Fitting a nanobody to a helix-turn-helix protein

The surface this nanobody covers is largely helical and rich in aromatic and aliphatic side chains, with loops and the N-terminal tail alongside. It belongs to a helix-turn-helix domain-containing protein from Eubacteriales.

Target sequence: MNKYTPPDFETIQKANAGDFAAMQKLLAHYNAYIMFFATHNGVVNYVYAEEIKARLMKAVLKFDIDR

Starting nanobody: EVQLVESGGGLVQPGGSLRLSCAASGRTISSYSMAWFRQAPGQEREFVAGIGGLIDLPLYADSVRGRFTNSRDNSKNTLYLQMNSLRAEDTAVYYCAAEPEGSPFPSIFPESYDYWGQGTLVTVSS

Folding the sequences together gives this model.
């Protein structure tokens, strides 16, 4: 898993506003982390991976970008 | 300027339980990425569990999943690690770490974290 690199701010702004393509870019950006935490004994738990993704999307939509 | 102080370490028999606390002061940590790391003698610091700044979902290293529970109490500005079913290989100094510009996920890399506690020793011995 690679060290954390933040996504660009424009992508965050667009995803926060509900832009589907920007949200897909964020999911792709964090995919290595999602798969790392969803993998148990070398086997991906795809149900858990989808839960992690859903939580990420919810958090991005709730984020108060004005601060 | 966040200060982190771990407590709750000690000597316990295999199969036993301990709860570690990481009390934060100076700043509210509700939006920080926070994690527990551990270091056994002669080993590098190893990620144990963490909570990212945006996602309030505890995430775990494979070796502790199902045995450890990580939680954050924002009203007390404190991170907890409940350790159950302890094994000899869990023996280590446990460190709390925090990063103020948090990713939605906790980093598994120690160099990502700005603030560290002094550590608390956990010894699991028969």
């Amino acid at each position: 898993m690679n060290k954390y690199t933040p996504p660009d701010f424009e992508t965050i702004q667009k995803a926060n506003a509900g832009d589907f393509a920007a949200m897909q870019k964020l999911l792709a950006h964090y995919n290595a982390y999602i798969m790392f935490f969803a993998t148990h004994n070398g086997v991906v738990n795809y149900v858990y991976a989808e839960e992690i993704k859903a939580r990420l999307m919810k958090a991005v939509l709730k984020f108060d970008i004005d601060r | 300027e966040v200060q982190l102080v771990e407590s709750g370490g000690g000597l316990v028999q295999p199969g036993g339980s301990l709860r570690l606390s990481c009390a934060a002061s100076g700043r509210t940590i509700s939006s920080y990425s926070m994690a527990w790391f551990r270091q056994a003698p002669g080993q590098e610091r190893e990620f144990v569990a963490g909570i990212g700044g945006l996602i309030d979902l505890p995430l775990y290293a494979d070796s502790v999943r199902g045995r450890f529970t990580n939680s954050r109490d924002n009203s007390k500005n404190t991170l907890y690690l409940q350790m159950n079913s302890l094994r000899a290989e869990d023996t280590a100094v446990y460190y709390c770490a925090a990063e103020p510009e948090g990713s939605p996920f906790p980093s598994i890399f120690p160099e990502s974290y700005d603030y560290w506690g002094q550590g608390t020793l956990v010894t699991v011995s028969s």

However plausible, the structures and binding effects described here are predictions, not measurements. Numbering runs sequentially along each chain rather than by an antibody scheme, and residues belong to the nanobody unless marked as the target's. Each mutant is built on and compared with the working design, the best so far.

What happens with Leu54→Arg and Phe109→Leu together? Leu54, in CDR2, rests on target Phe63, while Phe109, in CDR3, lies against target Asn2 and Lys3.

Result: The mutant ranks lower and is set aside. No reliable pose emerges, and neither substitution can be singled out.

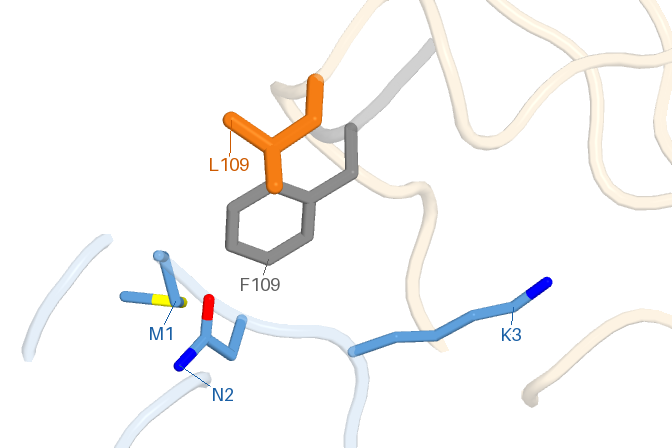
Phe109→Leu beside target Met1, Asn2 and Lys3, with the old side chain gray, the new one orange and target residues blue. In every panel, a dashed line is a polar contact in that particular model; some don't hold up in repeat predictions, and the text doesn't count them.

How does Ile108→Leu fare? This CDR3 isoleucine touches target Met1 and Phe36.

Result: Predicted affinity is about the same, so isoleucine stays. Leucine meets target Phe36 and Phe37, apparently trading one nonpolar contact for another.

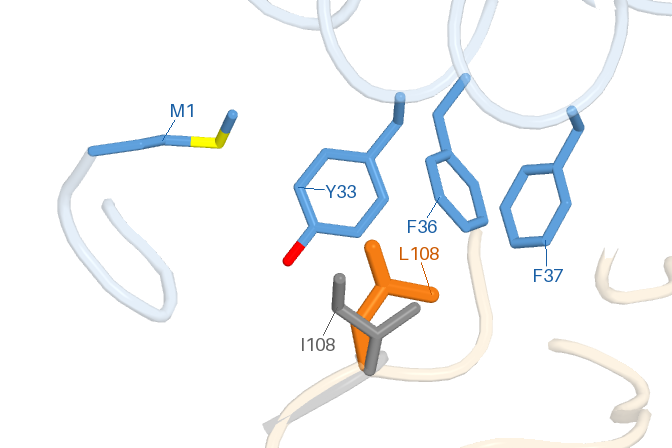
Ile108→Leu among target Met1, Tyr33, Phe36 and Phe37.

What about Ile55→Lys, Leu57→Asp and Pro104→Leu? In CDR2, Ile55 and Leu57 both lean on target Arg55, and Ile55 also meets target Leu56. Pro104, in CDR3, sits against target Tyr30 and Leu56.

Result: A large predicted loss rules the mutant out, and its pose is uncertain. Two charges placed in hydrophobic contacts could be responsible, as could losing the proline's hold on loop shape.

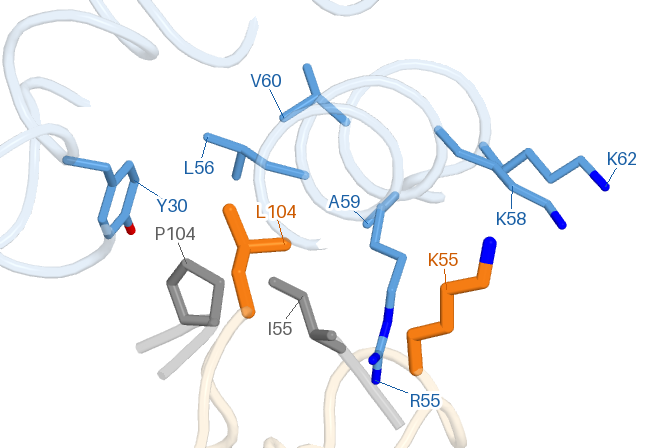
Pro104→Leu and Ile55→Lys near target Tyr30, Arg55 and Leu56.

What comes of pairing Leu54→Val with Ser103→Glu? Leu54 contacts target Phe63, and Ser103, in CDR3, contacts target Tyr4.

Result: The pair scores below the working design and is dropped. Valine may be too short or glutamate poorly accommodated, but without a dependable pose both are guesses.

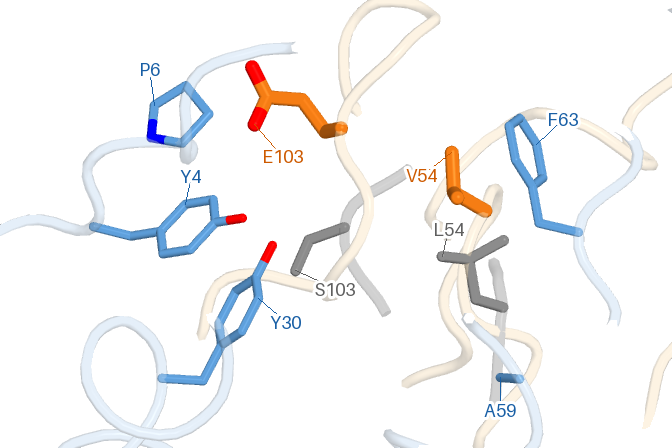
Leu54→Val and Ser103→Glu with target Tyr4, Ala59 and Phe63.

How do Ile55→Leu, Leu57→Phe and Pro100→Asp do together? Ile55 touches target Arg55 and Leu56, Leu57 shares that arginine, and Pro100, in CDR3, has no lasting contact.

Result: Predicted affinity is lower, and the starting sequence stands. The mutant cannot be placed with confidence, leaving the cause open.

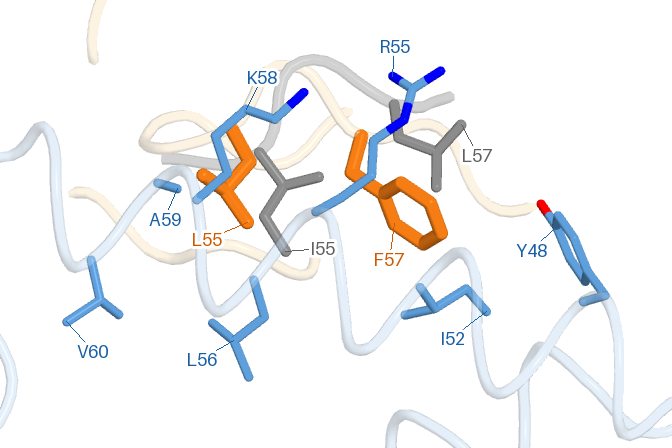
Leu57→Phe and Ile55→Leu, overlaid on the earlier design's pose, near target Ile52, Arg55 and Leu56.

What does Ile55→Leu do alone, at that same contact with target Arg55 and Leu56?

Result: It ranks higher and becomes the working design. Leucine keeps both partners, and Pro106 now meets target Phe37. Moving the side chain's branch point outward may ease the fit against the helix. The previous loss therefore probably involves Leu57→Phe, Pro100→Asp or both.

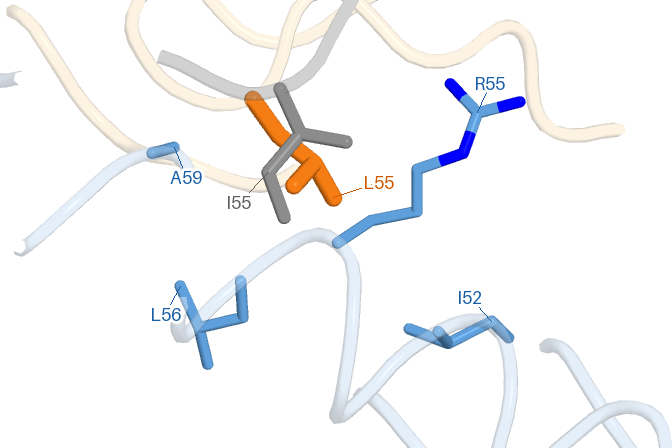
Ile55→Leu beside target Ile52, Arg55, Leu56 and Ala59.

What about Leu59→Tyr, where CDR2 meets target Phe37?

Result: This is a predicted loss, so leucine remains. Tyrosine touches the same ring, and the contacts alone do not explain the difference.

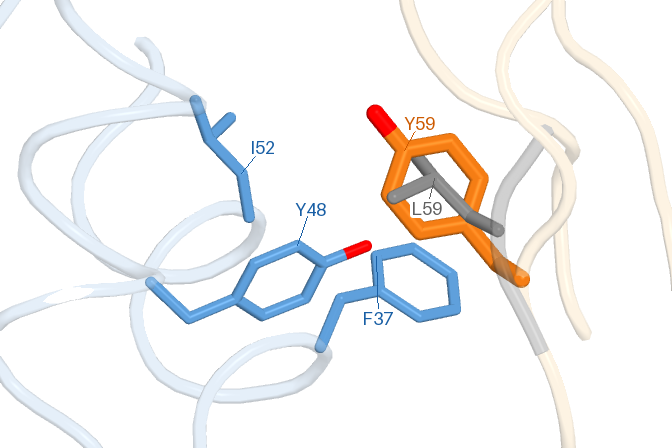
Leu59→Tyr near target Phe37, Tyr48 and Ile52.

How does Leu55→Phe compare? The current leucine lies on target Arg55 and Leu56.

Result: The mutant scores far below the working design, has no convincing pose and is discarded. Since leucine outranks both isoleucine and phenylalanine, shape seems to matter here, and the ring is probably too bulky.

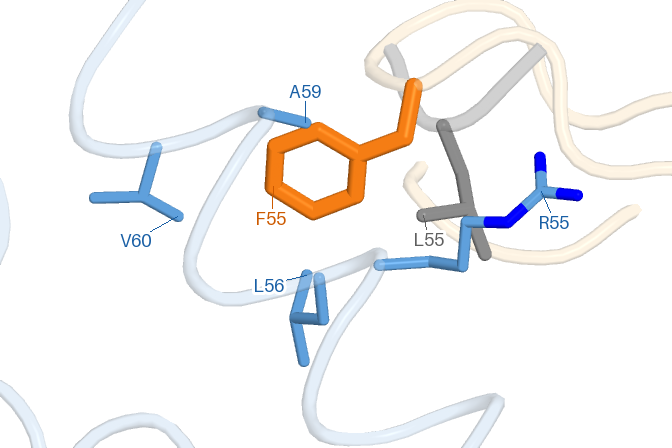
Leu55→Phe, overlaid on the earlier design's pose, beside target Arg55, Leu56, Ala59 and Val60.

What follows from Pro106→Trp? This CDR3 proline rests against target Phe37.

Result: Predicted affinity is far lower, and proline is retained. The pose is unresolved, but tryptophan plausibly crowds the site or alters a turn that proline supports.

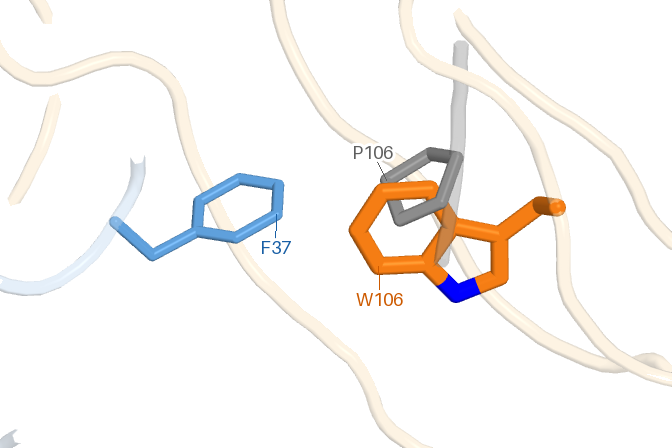
Pro106→Trp next to target Phe37.

What if Leu59→Tyr comes with Glu99→Phe and Phe105→Tyr? Leu59 touches target Phe37. In CDR3, Glu99 grazes target Tyr4, while Phe105 nestles among target Tyr30, Tyr33, Ile34, Phe37, Ile52 and Leu56.

Result: The trio ranks far lower and is rejected, with no trustworthy pose. Tyr59 is already unfavorable alone. Burying a hydroxyl at position 105 may add to the cost, though Phe99 could too.

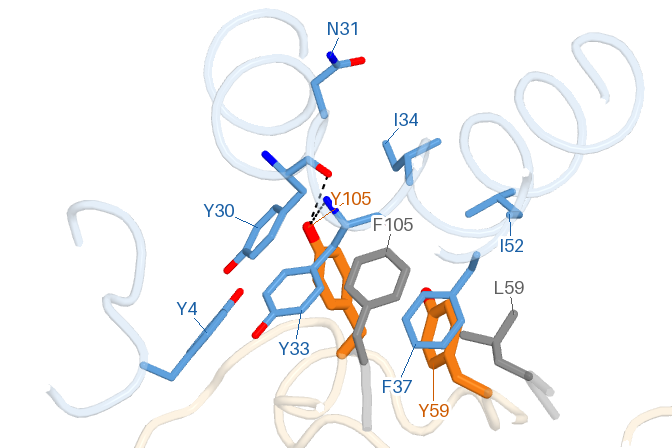
Phe105→Tyr and Leu59→Tyr among target Tyr30, Tyr33, Ile34, Phe37 and Ile52.

How does Phe105→Met fare in that same hydrophobic pocket?

Result: It scores about level, and phenylalanine stays. Methionine holds target Tyr30, Ile34, Phe37 and Leu56 but gives up target Tyr33 and Ile52. Its flexible nonpolar chain may fill enough of the pocket, with nearby shifts, including a hydrogen bond from Ser107 to target Tyr33, perhaps compensating.

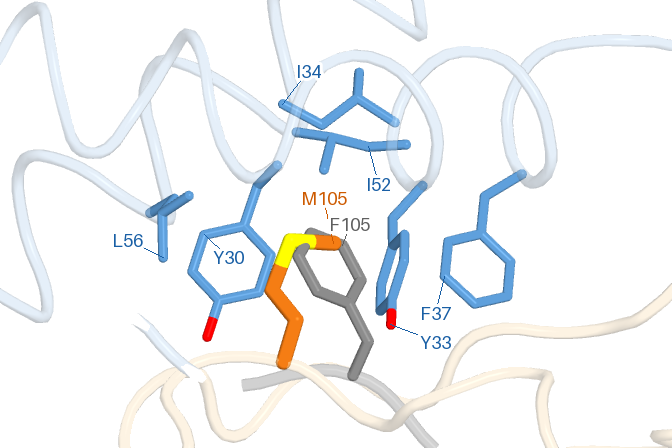
Phe105→Met surrounded by target Tyr30, Tyr33, Ile34, Phe37, Ile52 and Leu56.

What about Ser107→Leu? In the working design, this CDR3 serine has no consistent partner on the target.

Result: A predicted gain carries it forward. Leucine reaches target Tyr4 and Tyr33, probably covering aromatic surface that the small, polar serine leaves open.

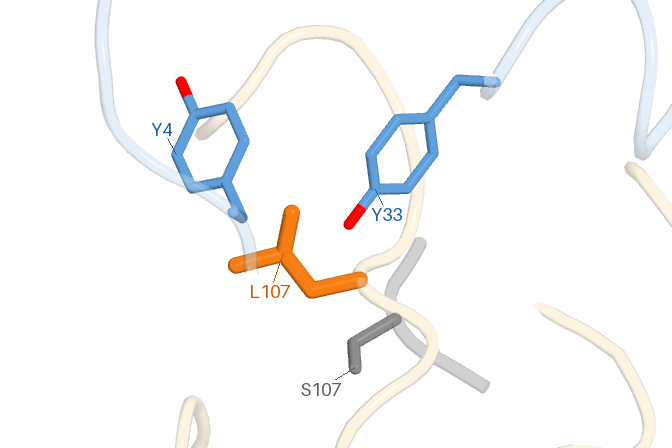
Ser107→Leu with target Tyr4 and Tyr33.

What does Leu57→Met change? Leu57 lies along target Arg55.

Result: The ranking hardly moves, so leucine is kept. Methionine adds target Tyr48 and Ile52 to that contact, but the wider reach brings no clear predicted benefit.

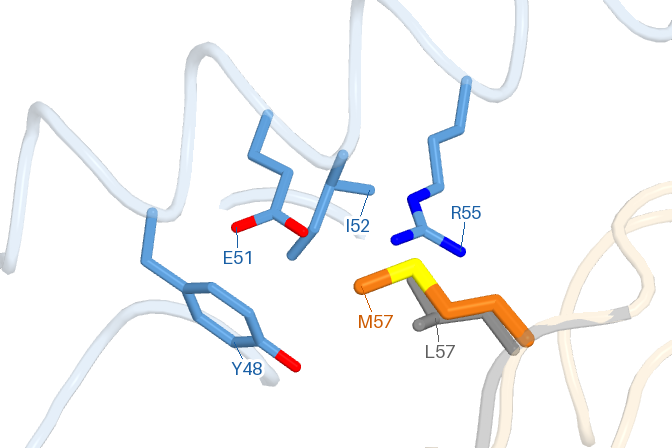
Leu57→Met beside target Tyr48, Glu51, Ile52 and Arg55.

What happens when Ser31→Arg accompanies Ile108→Leu? Ser31, in CDR1, makes no stable contact, and Ile108 now touches target Met1, Tyr33 and Phe36.

Result: The mutant scores above the working design and replaces it. Leu108 keeps those partners and adds target Phe37. Arg31 sits near target Arg67, a pairing of like charges that does not explain a gain. Because Ile108→Leu alone is neutral in the starting design, the benefit may depend on Arg31 or on the new neighbor Leu107.

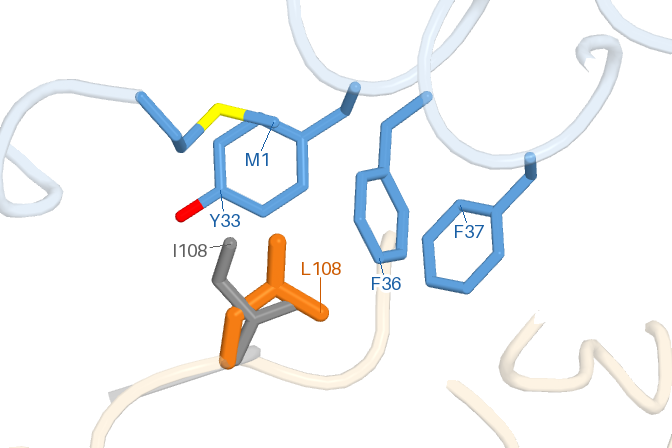
Ile108→Leu against target Met1, Tyr33, Phe36 and Phe37.

How do Gly102→Arg, Phe109→Gly and Ser112→Asp, all in CDR3, fare? Phe109 now touches target Met1, while the other two have no regular partners.

Result: Predicted affinity is higher, and all three are adopted. Asp112 lies against target Tyr4 and hydrogen-bonds to its backbone, Arg102 just brushes target Phe63, and Gly109 makes no lasting contact. Among other shifts, framework Asp62 gains a hydrogen bond to the backbone of target Gly42, and Leu55 loses target Arg55. Securing the target's tail may help, but no substitution can be credited individually.

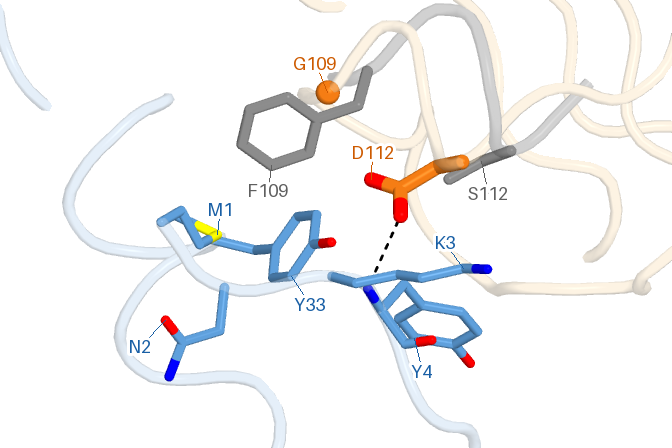
Ser112→Asp and Phe109→Gly near target Met1, Asn2, Lys3 and Tyr4.

What about Ser33→Ala, Leu57→Met and Pro110→Asp? Leu57 contacts target Arg55, whereas Ser33 in CDR1 and Pro110 in CDR3 do not steadily engage the target.

Result: The mutant ranks about the same and is not adopted. Met57 again reaches target Tyr48, Ile52 and Arg55, while Ala33 and Asp110 find no stable partners.

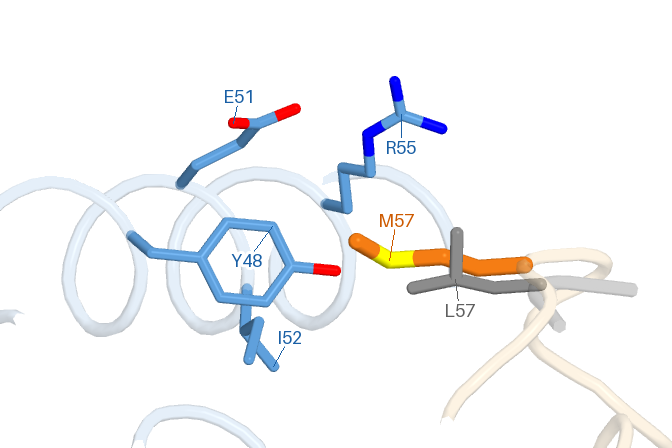
Leu57→Met with target Tyr48, Glu51, Ile52 and Arg55.

The best design overall carries Ser31→Arg, Ile55→Leu, Gly102→Arg, Ser107→Leu, Ile108→Leu, Phe109→Gly and Ser112→Asp. It ranks far higher than the start, and its interface is confidently predicted.

Final nanobody: EVQLVESGGGLVQPGGSLRLSCAASGRTISRYSMAWFRQAPGQEREFVAGIGGLLDLPLYADSVRGRFTNSRDNSKNTLYLQMNSLRAEDTAVYYCAAEPERSPFPLLGPEDYDYWGQGTLVTVSS

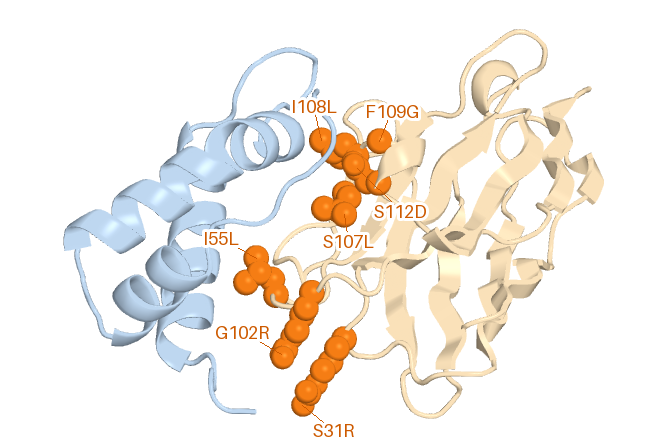
The whole final complex, with the target pale blue, the nanobody pale orange and side chains that differ from the start as orange spheres.

Against this target, the predictions favor a hydrophobic CDR3 stretch from Pro104 to Leu108. Position 105 fills the central pocket with phenylalanine or, about equally, methionine, and the prolines on either side are best kept. Leu107 covers target Tyr4 and Tyr33, and an aliphatic residue at 108 lies against target Phe36. In CDR2 they favor leucine at 55 and 59, retain it at 54, and accept leucine or methionine at 57. Framework Phe47 extends the nonpolar patch, while Asp62, Arg65 and Asp112 supply hydrogen bonds to the target's loops.

The predictions argue against phenylalanine at 55, tyrosine at 59 and tryptophan at 106. Charges at 54, 55, 57 or 103 and tyrosine at 105 also look risky, though they appear only alongside other substitutions. The pattern points to well-fitted, moderately sized nonpolar side chains in the center, with polar contacts around the rim.